# Fitting an antibody to a DUF4440 protein

Our target is a DUF4440 domain-containing protein from an unclassified Phenylobacterium, and the sequence may cover just one domain of it. The site we are looking at combines several loops with parts of a helix and neighbouring strands. Our binder is an antibody Fv, numbered sequentially along each chain rather than by an antibody convention.

Here is the target: MRMIAELALAAALTSAAPSSDTGASAASRLAAAYAEGLKSASLDTLNSAFAPDGSFFSRDENGRLRRQSFSAALPTWVDGPDPTVRFDVQRIENPTDQLASVTGRLRMATRCYQDQLLLMRLASGWRIVAKTTEQIPCTEALPPRD

And here is the starting antibody: VH: QVQLQESGPGLVKPSETLSLTCTVSGGSVNTIHADWGWIRQPPGKGLEWIGSIQASGTTYYNPSLKSRVTISVDTSKNQFSLKMNSMTAADTAVYYCARMHLNLGPPPDGSDIDDKYYWGQGTLVTVSS VL: QSALTQPPSVSGAPGQRVAISCTGSSANIGNLHNVHWYQQLPRTAPKLLIYGKNRRLSGVPDRFSGSQSGTSASLVITGLQPEDEADYFCQSFDYSELYLVFGTGTKVTVL

Structure prediction before any mutation:
Amino acid sequence: MRMIAELALAAALTSAAPSSDTGASAASRLAAAYAEGLKSASLDTLNSAFAPDGSFFSRDENGRLRRQSFSAALPTWVDGPDPTVRFDVQRIENPTDQLASVTGRLRMATRCYQDQLLLMRLASGWRIVAKTTEQIPCTEALPPRD
Amino acid sequence: QVQLQESGPGLVKPSETLSLTCTVSGGSVNTIHADWGWIRQPPGKGLEWIGSIQASGTTYYNPSLKSRVTISVDTSKNQFSLKMNSMTAADTAVYYCARMHLNLGPPPDGSDIDDKYYWGQGTLVTVSS
Amino acid sequence: QSALTQPPSVSGAPGQRVAISCTGSSANIGNLHNVHWYQQLPRTAPKLLIYGKNRRLSGVPDRFSGSQSGTSASLVITGLQPEDEADYFCQSFDYSELYLVFGTGTKVTVL
């Protein structure tokens, strides 16, 4: 059972009403900010979603673990906009009122990624504190969200 | 440090198939985040992108050429290749292979795109009987 | 196949400023899309000069710069030098049909 829950919450995000601060609501909002920040090449939008001391994990060309802080990584993600960017949420987990996660696929014009995002409720608000990613072939075969 | 070298015939007869190979040295064709491309330039004219392949095997082709072009990668030989069917005199050109990015959308994958653009020296292919 | 439009030639004396225009459509240059610039010396492969938000590759002099507005982009060379005589191509990406598109090319002549 996934905590998509709150369809009303998705509507609230479009109205910019911040009064719904569940982990599920924050996960939807932060995933949208991630996609929008990439789409518009907005470092400010990405900084609103990511914790600067959080960690981005990827694999280098030799298959070895690479880690960067988001303060180091985010500026490299905004060299140019891509109007085709979409983030398709596959699953949201909200195990406590302090923790959430998003599994989803980032679709860009010619590059696609399987992402996992970990979220925490910090003093500064809900933030993405960790991301793992793997480049995948761009395919149209994603399950429906429901 | 990455170097690319085209190889293949310099002369092709009309209606036949062009086959070119690009050998990659100083790096791996299986590098994630790279697009391995073929570009041509007819004599005295501009550049035309033919298509590209990613390490995953995913291909992108110029829509005007797509029906007669196949690009493939051979990781065991560290090469990628171009096949173009039904050659005509209009296909006479210098053919380049290149490492590139198809677009400069933000790469949230840890790659560094500075100095990731390399071109081969090009090979002239003449289509003539 | 559609190409980005560039003037066939521009010229300038050493030390002068020249600008090369590149015009496309909303699908390839419009609004938030990036434009690359290449230099091609005679009988050589093109070399990338400018990418992204006016970023120069290593070794490219700072007299080369790029700009973009609407569906047009420009490469500007200030302090023109004899070695800048070459062909210059813009390049973008067509997001409507997902293909890489080059400009028609501009010959820069140093007088």

Every structure here is modelled, and each effect comes from a computed rating of the interface, with nothing measured.

At the outset, heavy CDR-H1 lies by target E61 and Q135, CDR-H3 reaches from target T110 to W77, and the light chain covers the target loop around P83. Each step modifies the best design so far, which we call the parent.

## 1. Heavy A34→Y

We begin in CDR-H1 with heavy A34→Y, which is predicted to strengthen binding. The alanine has no consistent contact with the target. Tyrosine reaches target E61, packing against it and making a hydrogen bond, a natural pairing for a hydroxyl and a carboxylate. Nearby, heavy I32 settles against target Q135 and I136, so the benefit may be spread along the loop. We keep Y34.

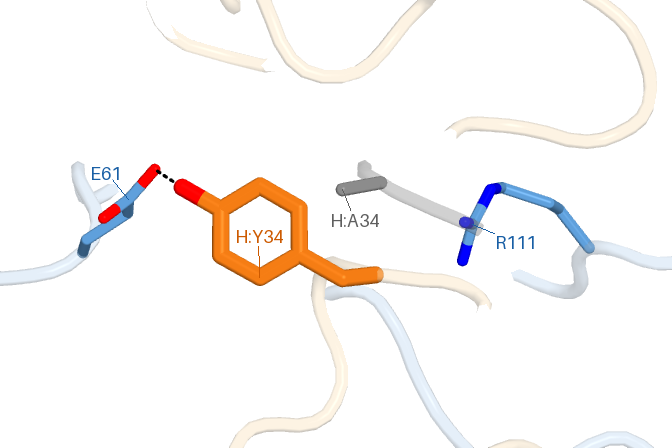
Heavy A34→Y is shown near target E61 and R111, with the old side chain gray, the new one orange and target residues blue. These views use one predicted model apiece and draw its polar contacts as dashes; the text goes by what most predictions agree on, which may be fewer bonds.

## 2. Heavy G105→R

Heavy G105→R, in CDR-H3, is predicted to boost binding. Where glycine made no lasting contact, arginine hydrogen-bonds to the backbone of target W77 and G80 and rests against M108, while its own backbone bonds to target R111. A long side chain tipped with hydrogen-bond donors suits exposed backbone carbonyls, which probably explains the gain. Heavy Y34 lets go of target E61 in this model, but R105 joins the parent.

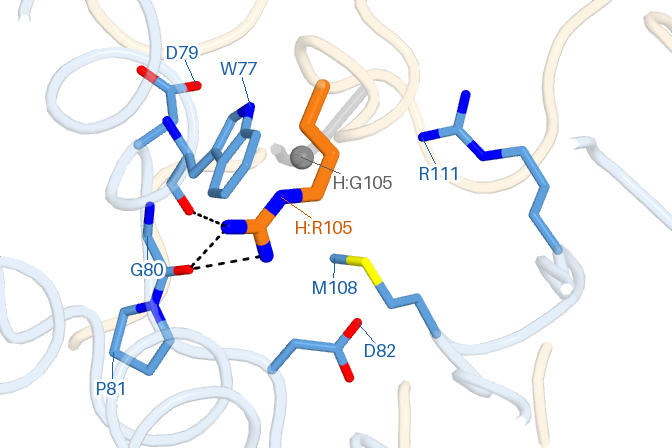
Heavy G105→R is shown with target W77, the D79 to D82 stretch, M108 and R111.

## 3. Heavy H33→F

Back in CDR-H1, heavy H33→F is predicted to be harmless, with no real gain either. Histidine hydrogen-bonds to target Q135. Phenylalanine cannot do that with its side chain and packs against target E61 instead, while heavy Y34 recovers its hydrogen bond to E61. The exchange appears roughly even, and the parent keeps H33.

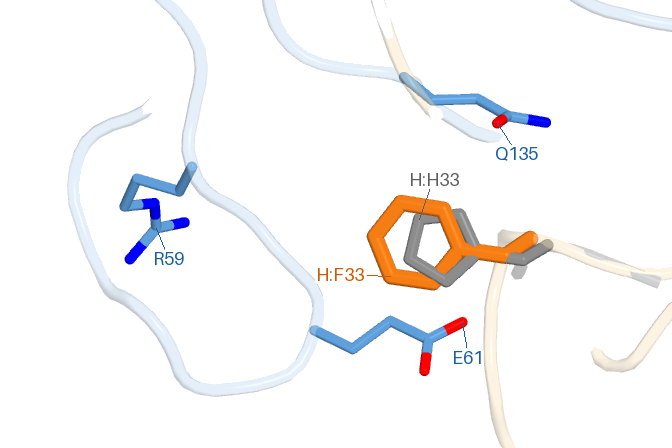
Heavy H33→F is shown beside target R59, E61 and Q135.

## 4. Light Y95→T

Now we cross to CDR-L3, where light Y95→T is predicted to weaken binding sharply. The tyrosine spreads over target D82, P83, T84 and A109, bridging two loops. Threonine reaches only P83 and T84, and light F93 also loses its contact with A109. A short, branched side chain seems unable to cover this surface, so Y95 stays.

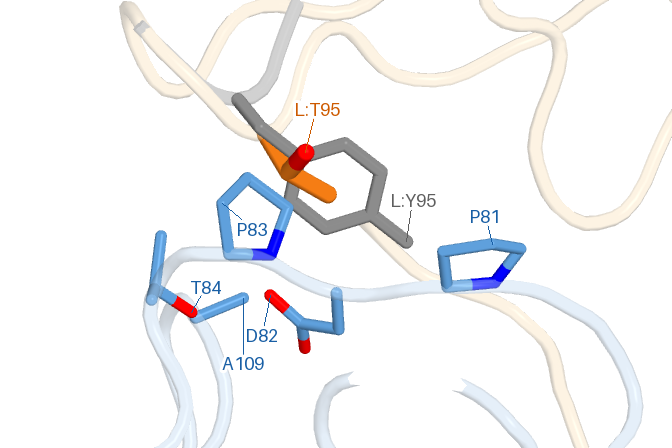
Light Y95→T is shown against target P81 through T84 and A109.

## 5. Heavy Q54→K, heavy H101→F and light R55→N

Here we have heavy Q54→K, heavy H101→F and light R55→N, and together they are predicted to be helpful. In CDR-H2, lysine keeps the glutamine's hydrogen bond to the backbone of target T110 and adds packing and bonding with the threonine side chain. Position 101 in CDR-H3 only grazes target R111, before and after. In CDR-L2, asparagine replaces the arginine's salt bridge to target D79 with a hydrogen bond.

Heavy Y34 also re-engages target E61. The closer fit around T110 is a plausible contributor, but we cannot credit any single substitution. All three go forward.

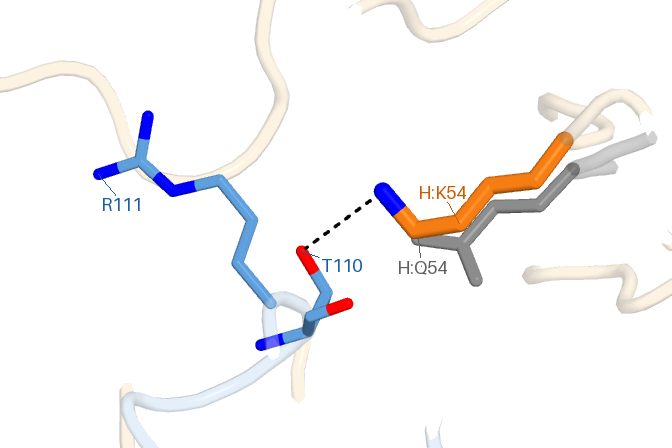
Heavy Q54→K is shown beside target T110 and R111.

## 6. Light L32→P

For light L32→P, in CDR-L1, the prediction is greatly diminished binding. Leucine lies against target P81 and P83, a nonpolar side chain on nonpolar rings. Proline holds no stable contact here; it is shorter and also constrains the backbone, and either could matter. A new salt bridge between heavy R105 and target D82 does not rescue the design. We retain L32.

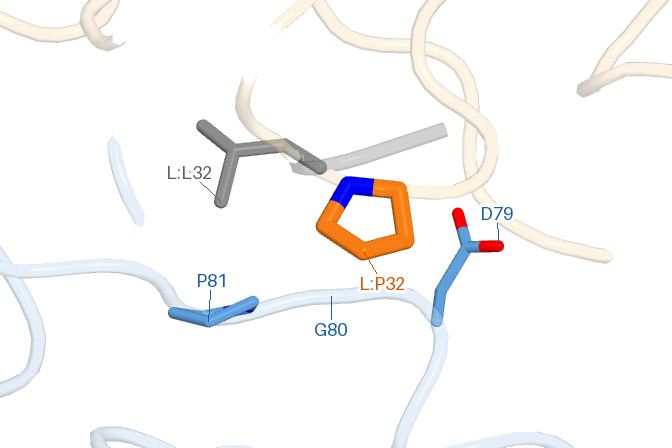
Light L32→P is shown near target D79, G80 and P81, with the old binder superimposed on the new pose.

## 7. Heavy Y34→W, L102→V and N103→W

Combining heavy Y34→W, L102→V and N103→W is predicted to be very harmful. W34 loses the tyrosine's hold on target E61, while V102 still packs on target T110, as leucine did. N103 in CDR-H3 had hydrogen-bonded to target M108, T110 and R111, largely through backbone atoms. Tryptophan gives up that network and lies against target T84 and A109.

The antibody also shifts on the target. Bulky rings may fit poorly where precise polar contacts were made, though the substitutions cannot be judged separately. None is kept.

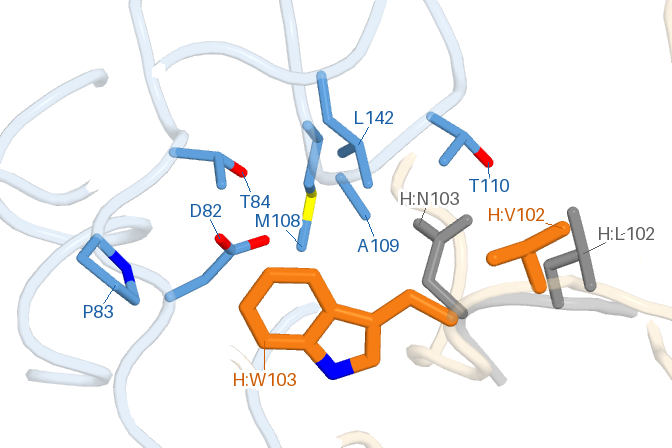
Heavy N103→W and L102→V are shown among target D82 to T84, M108 to T110, and L142.

## 8. Heavy P108→S

Further along CDR-H3, heavy P108→S is predicted to weaken binding. Proline packs against target F56 and W77, and its ring is a good partner for aromatic faces. Serine merely brushes these residues, along with Q68 and T76. We probably lose both nonpolar contact and some loop rigidity, so the parent keeps P108.

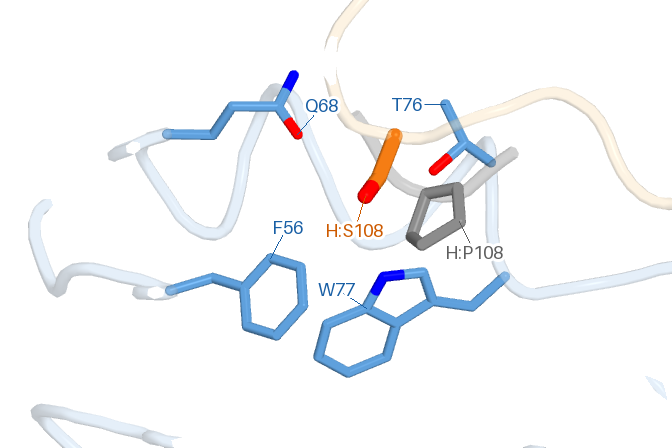
Heavy P108→S is shown with target F56, Q68, T76 and W77.

## 9. Light F93→M

A large loss of binding is predicted for light F93→M in CDR-L3. Phenylalanine covers target A109 and T110, whereas methionine touches only A109. Heavy K54 and N103 each give up a hydrogen bond to T110 as well. Both side chains are hydrophobic, so the inference is that the flat, rigid shape matters. F93 remains.

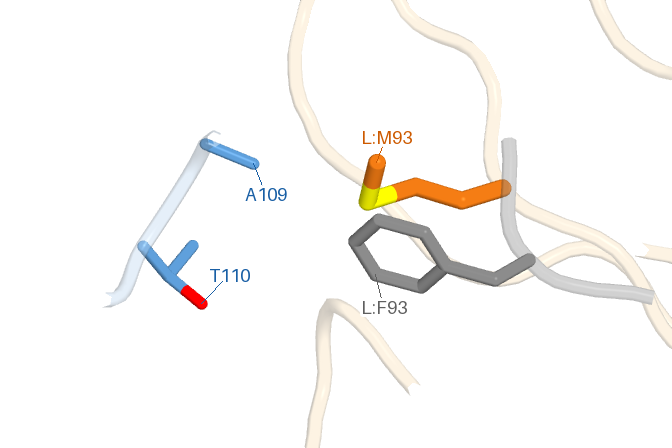
Light F93→M is shown beside target A109 and T110.

## 10. Heavy Y34→E

Heavy Y34→E is predicted to diminish binding severely. The tyrosine's packing and hydrogen bond with target E61 vanish, and glutamate finds no regular partner. The pose moves, and heavy I32 and H33 lose their hydrogen bonds to target Q135. Placing one negative charge near another is a likely cause, although alanine and tryptophan also failed to engage E61. We stay with Y34.

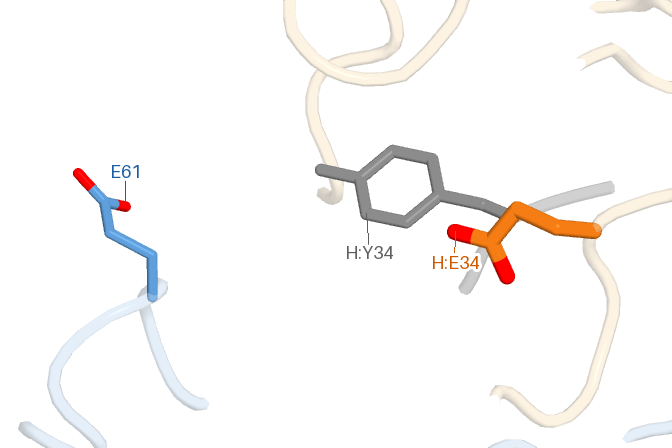
Heavy Y34→E is shown with target E61.

## 11. Light Y95→R

With light Y95→R, we again see binding predicted to weaken greatly. Arginine forms a salt bridge with target D79 and still touches D82, but it abandons the tyrosine's packing on P83, T84 and A109. Matching a nearby charge apparently cannot make up for that broad contact, and the parent is unchanged.

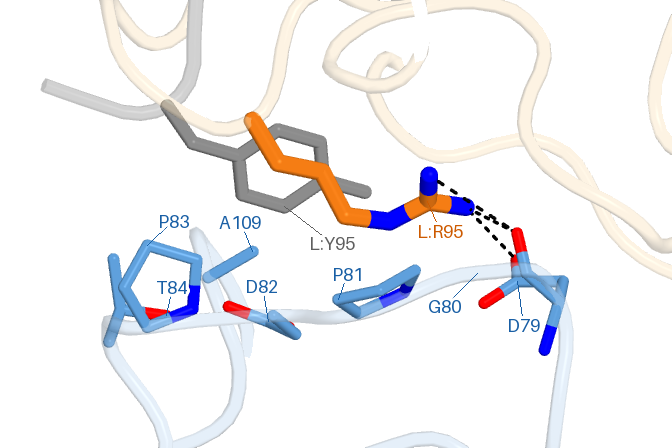
Light Y95→R is shown with target D79 through T84 and A109.

## 12. Light Y95→F

Light Y95→F is predicted to leave binding about the same. Phenylalanine covers target D82, P83, T84 and A109 just as tyrosine does. Set beside threonine and arginine, this suggests that the ring does the work and the hydroxyl is dispensable. Heavy K54 and N103 each lose a hydrogen bond to target T110 without evident cost, so similar losses in other steps deserve cautious reading. With no gain, we keep Y95.

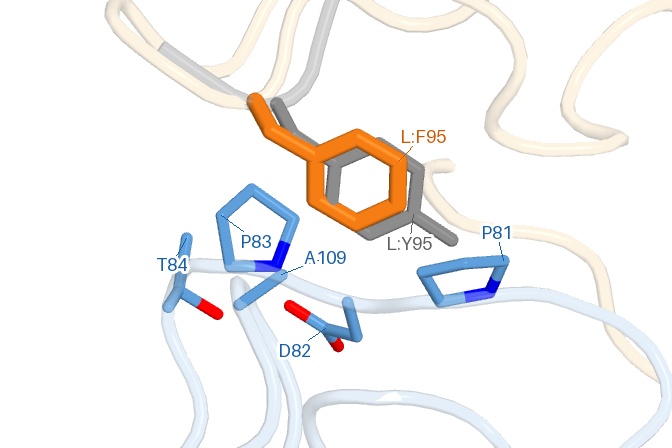
Light Y95→F is shown against target P81 through T84 and A109.

## 13. Heavy P108→F

The substitution heavy P108→F is predicted to be strongly harmful. Phenylalanine might seem a match for target F56 and W77, yet it loses the proline's packing on both and settles on nothing else. The pose changes, and heavy R105 releases target G80 and P81. Taken with serine, this points to proline's compact shape and backbone restraint, beyond hydrophobicity alone. P108 stays.

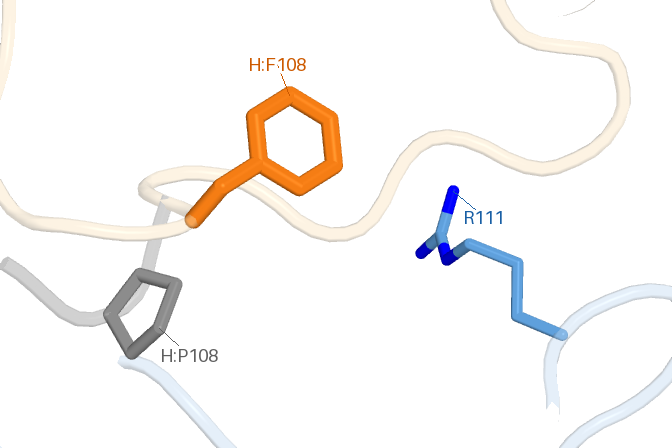
Heavy P108→F is shown with target R111, the old binder overlaid on the new pose.

## 14. Heavy H33→M

Heavy H33→M is predicted to diminish binding. Methionine preserves the histidine's packing on target E61 but drops its hydrogen bond to Q135, and heavy R105 loses contacts with target G80 and P81. Phenylalanine lacked that same hydrogen bond without penalty, albeit in an earlier parent. A flat ring may therefore be what counts, though the contacts do not settle it. We keep H33.

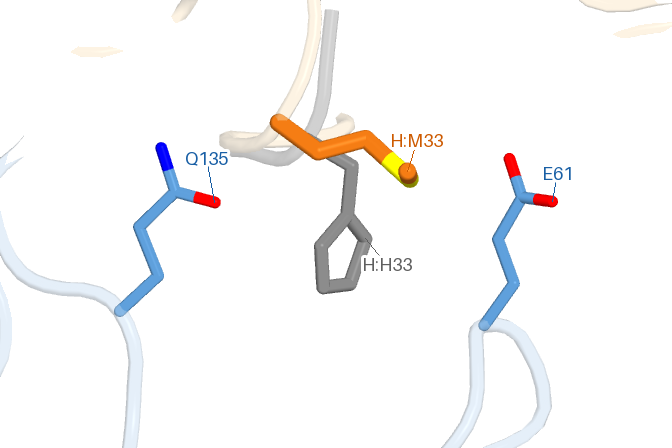
Heavy H33→M is shown beside target E61 and Q135.

## What this target asks of a binder

The best design comes from step 5 and carries heavy A34→Y, Q54→K, H101→F and G105→R with light R55→N. It is predicted to bind far better than the start, and its interface is modelled with confidence.

Here is its sequence: VH: QVQLQESGPGLVKPSETLSLTCTVSGGSVNTIHYDWGWIRQPPGKGLEWIGSIKASGTTYYNPSLKSRVTISVDTSKNQFSLKMNSMTAADTAVYYCARMFLNLRPPPDGSDIDDKYYWGQGTLVTVSS VL: QSALTQPPSVSGAPGQRVAISCTGSSANIGNLHNVHWYQQLPRTAPKLLIYGKNNRLSGVPDRFSGSQSGTSASLVITGLQPEDEADYFCQSFDYSELYLVFGTGTKVTVL

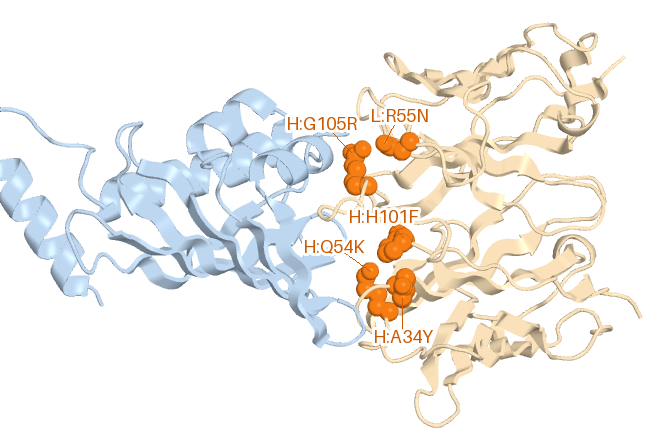
The whole final complex is shown with the target pale blue, the binder pale orange and the side chains that differ from the start as orange spheres.

On the light chain, the predictions favor broad packing over the target loops at P81 to T84 and A109 to T110. That means leucine at 32, phenylalanine at 93, and tyrosine or phenylalanine at 95.

On the heavy chain, they favor tyrosine at 34 facing target E61, a ring at 33, arginine at 105 reaching the target backbone near G80, and proline at 108 against target F56 and W77. Heavy K54 and N103 supply hydrogen bonds around target T110, although neither was varied alone.

The predictions argue against an acid facing target E61, proline at light 32, and either serine or a bulky aromatic at heavy 108. They also discourage trading the CDR-L3 rings for short or flexible side chains, even when a salt bridge comes in return.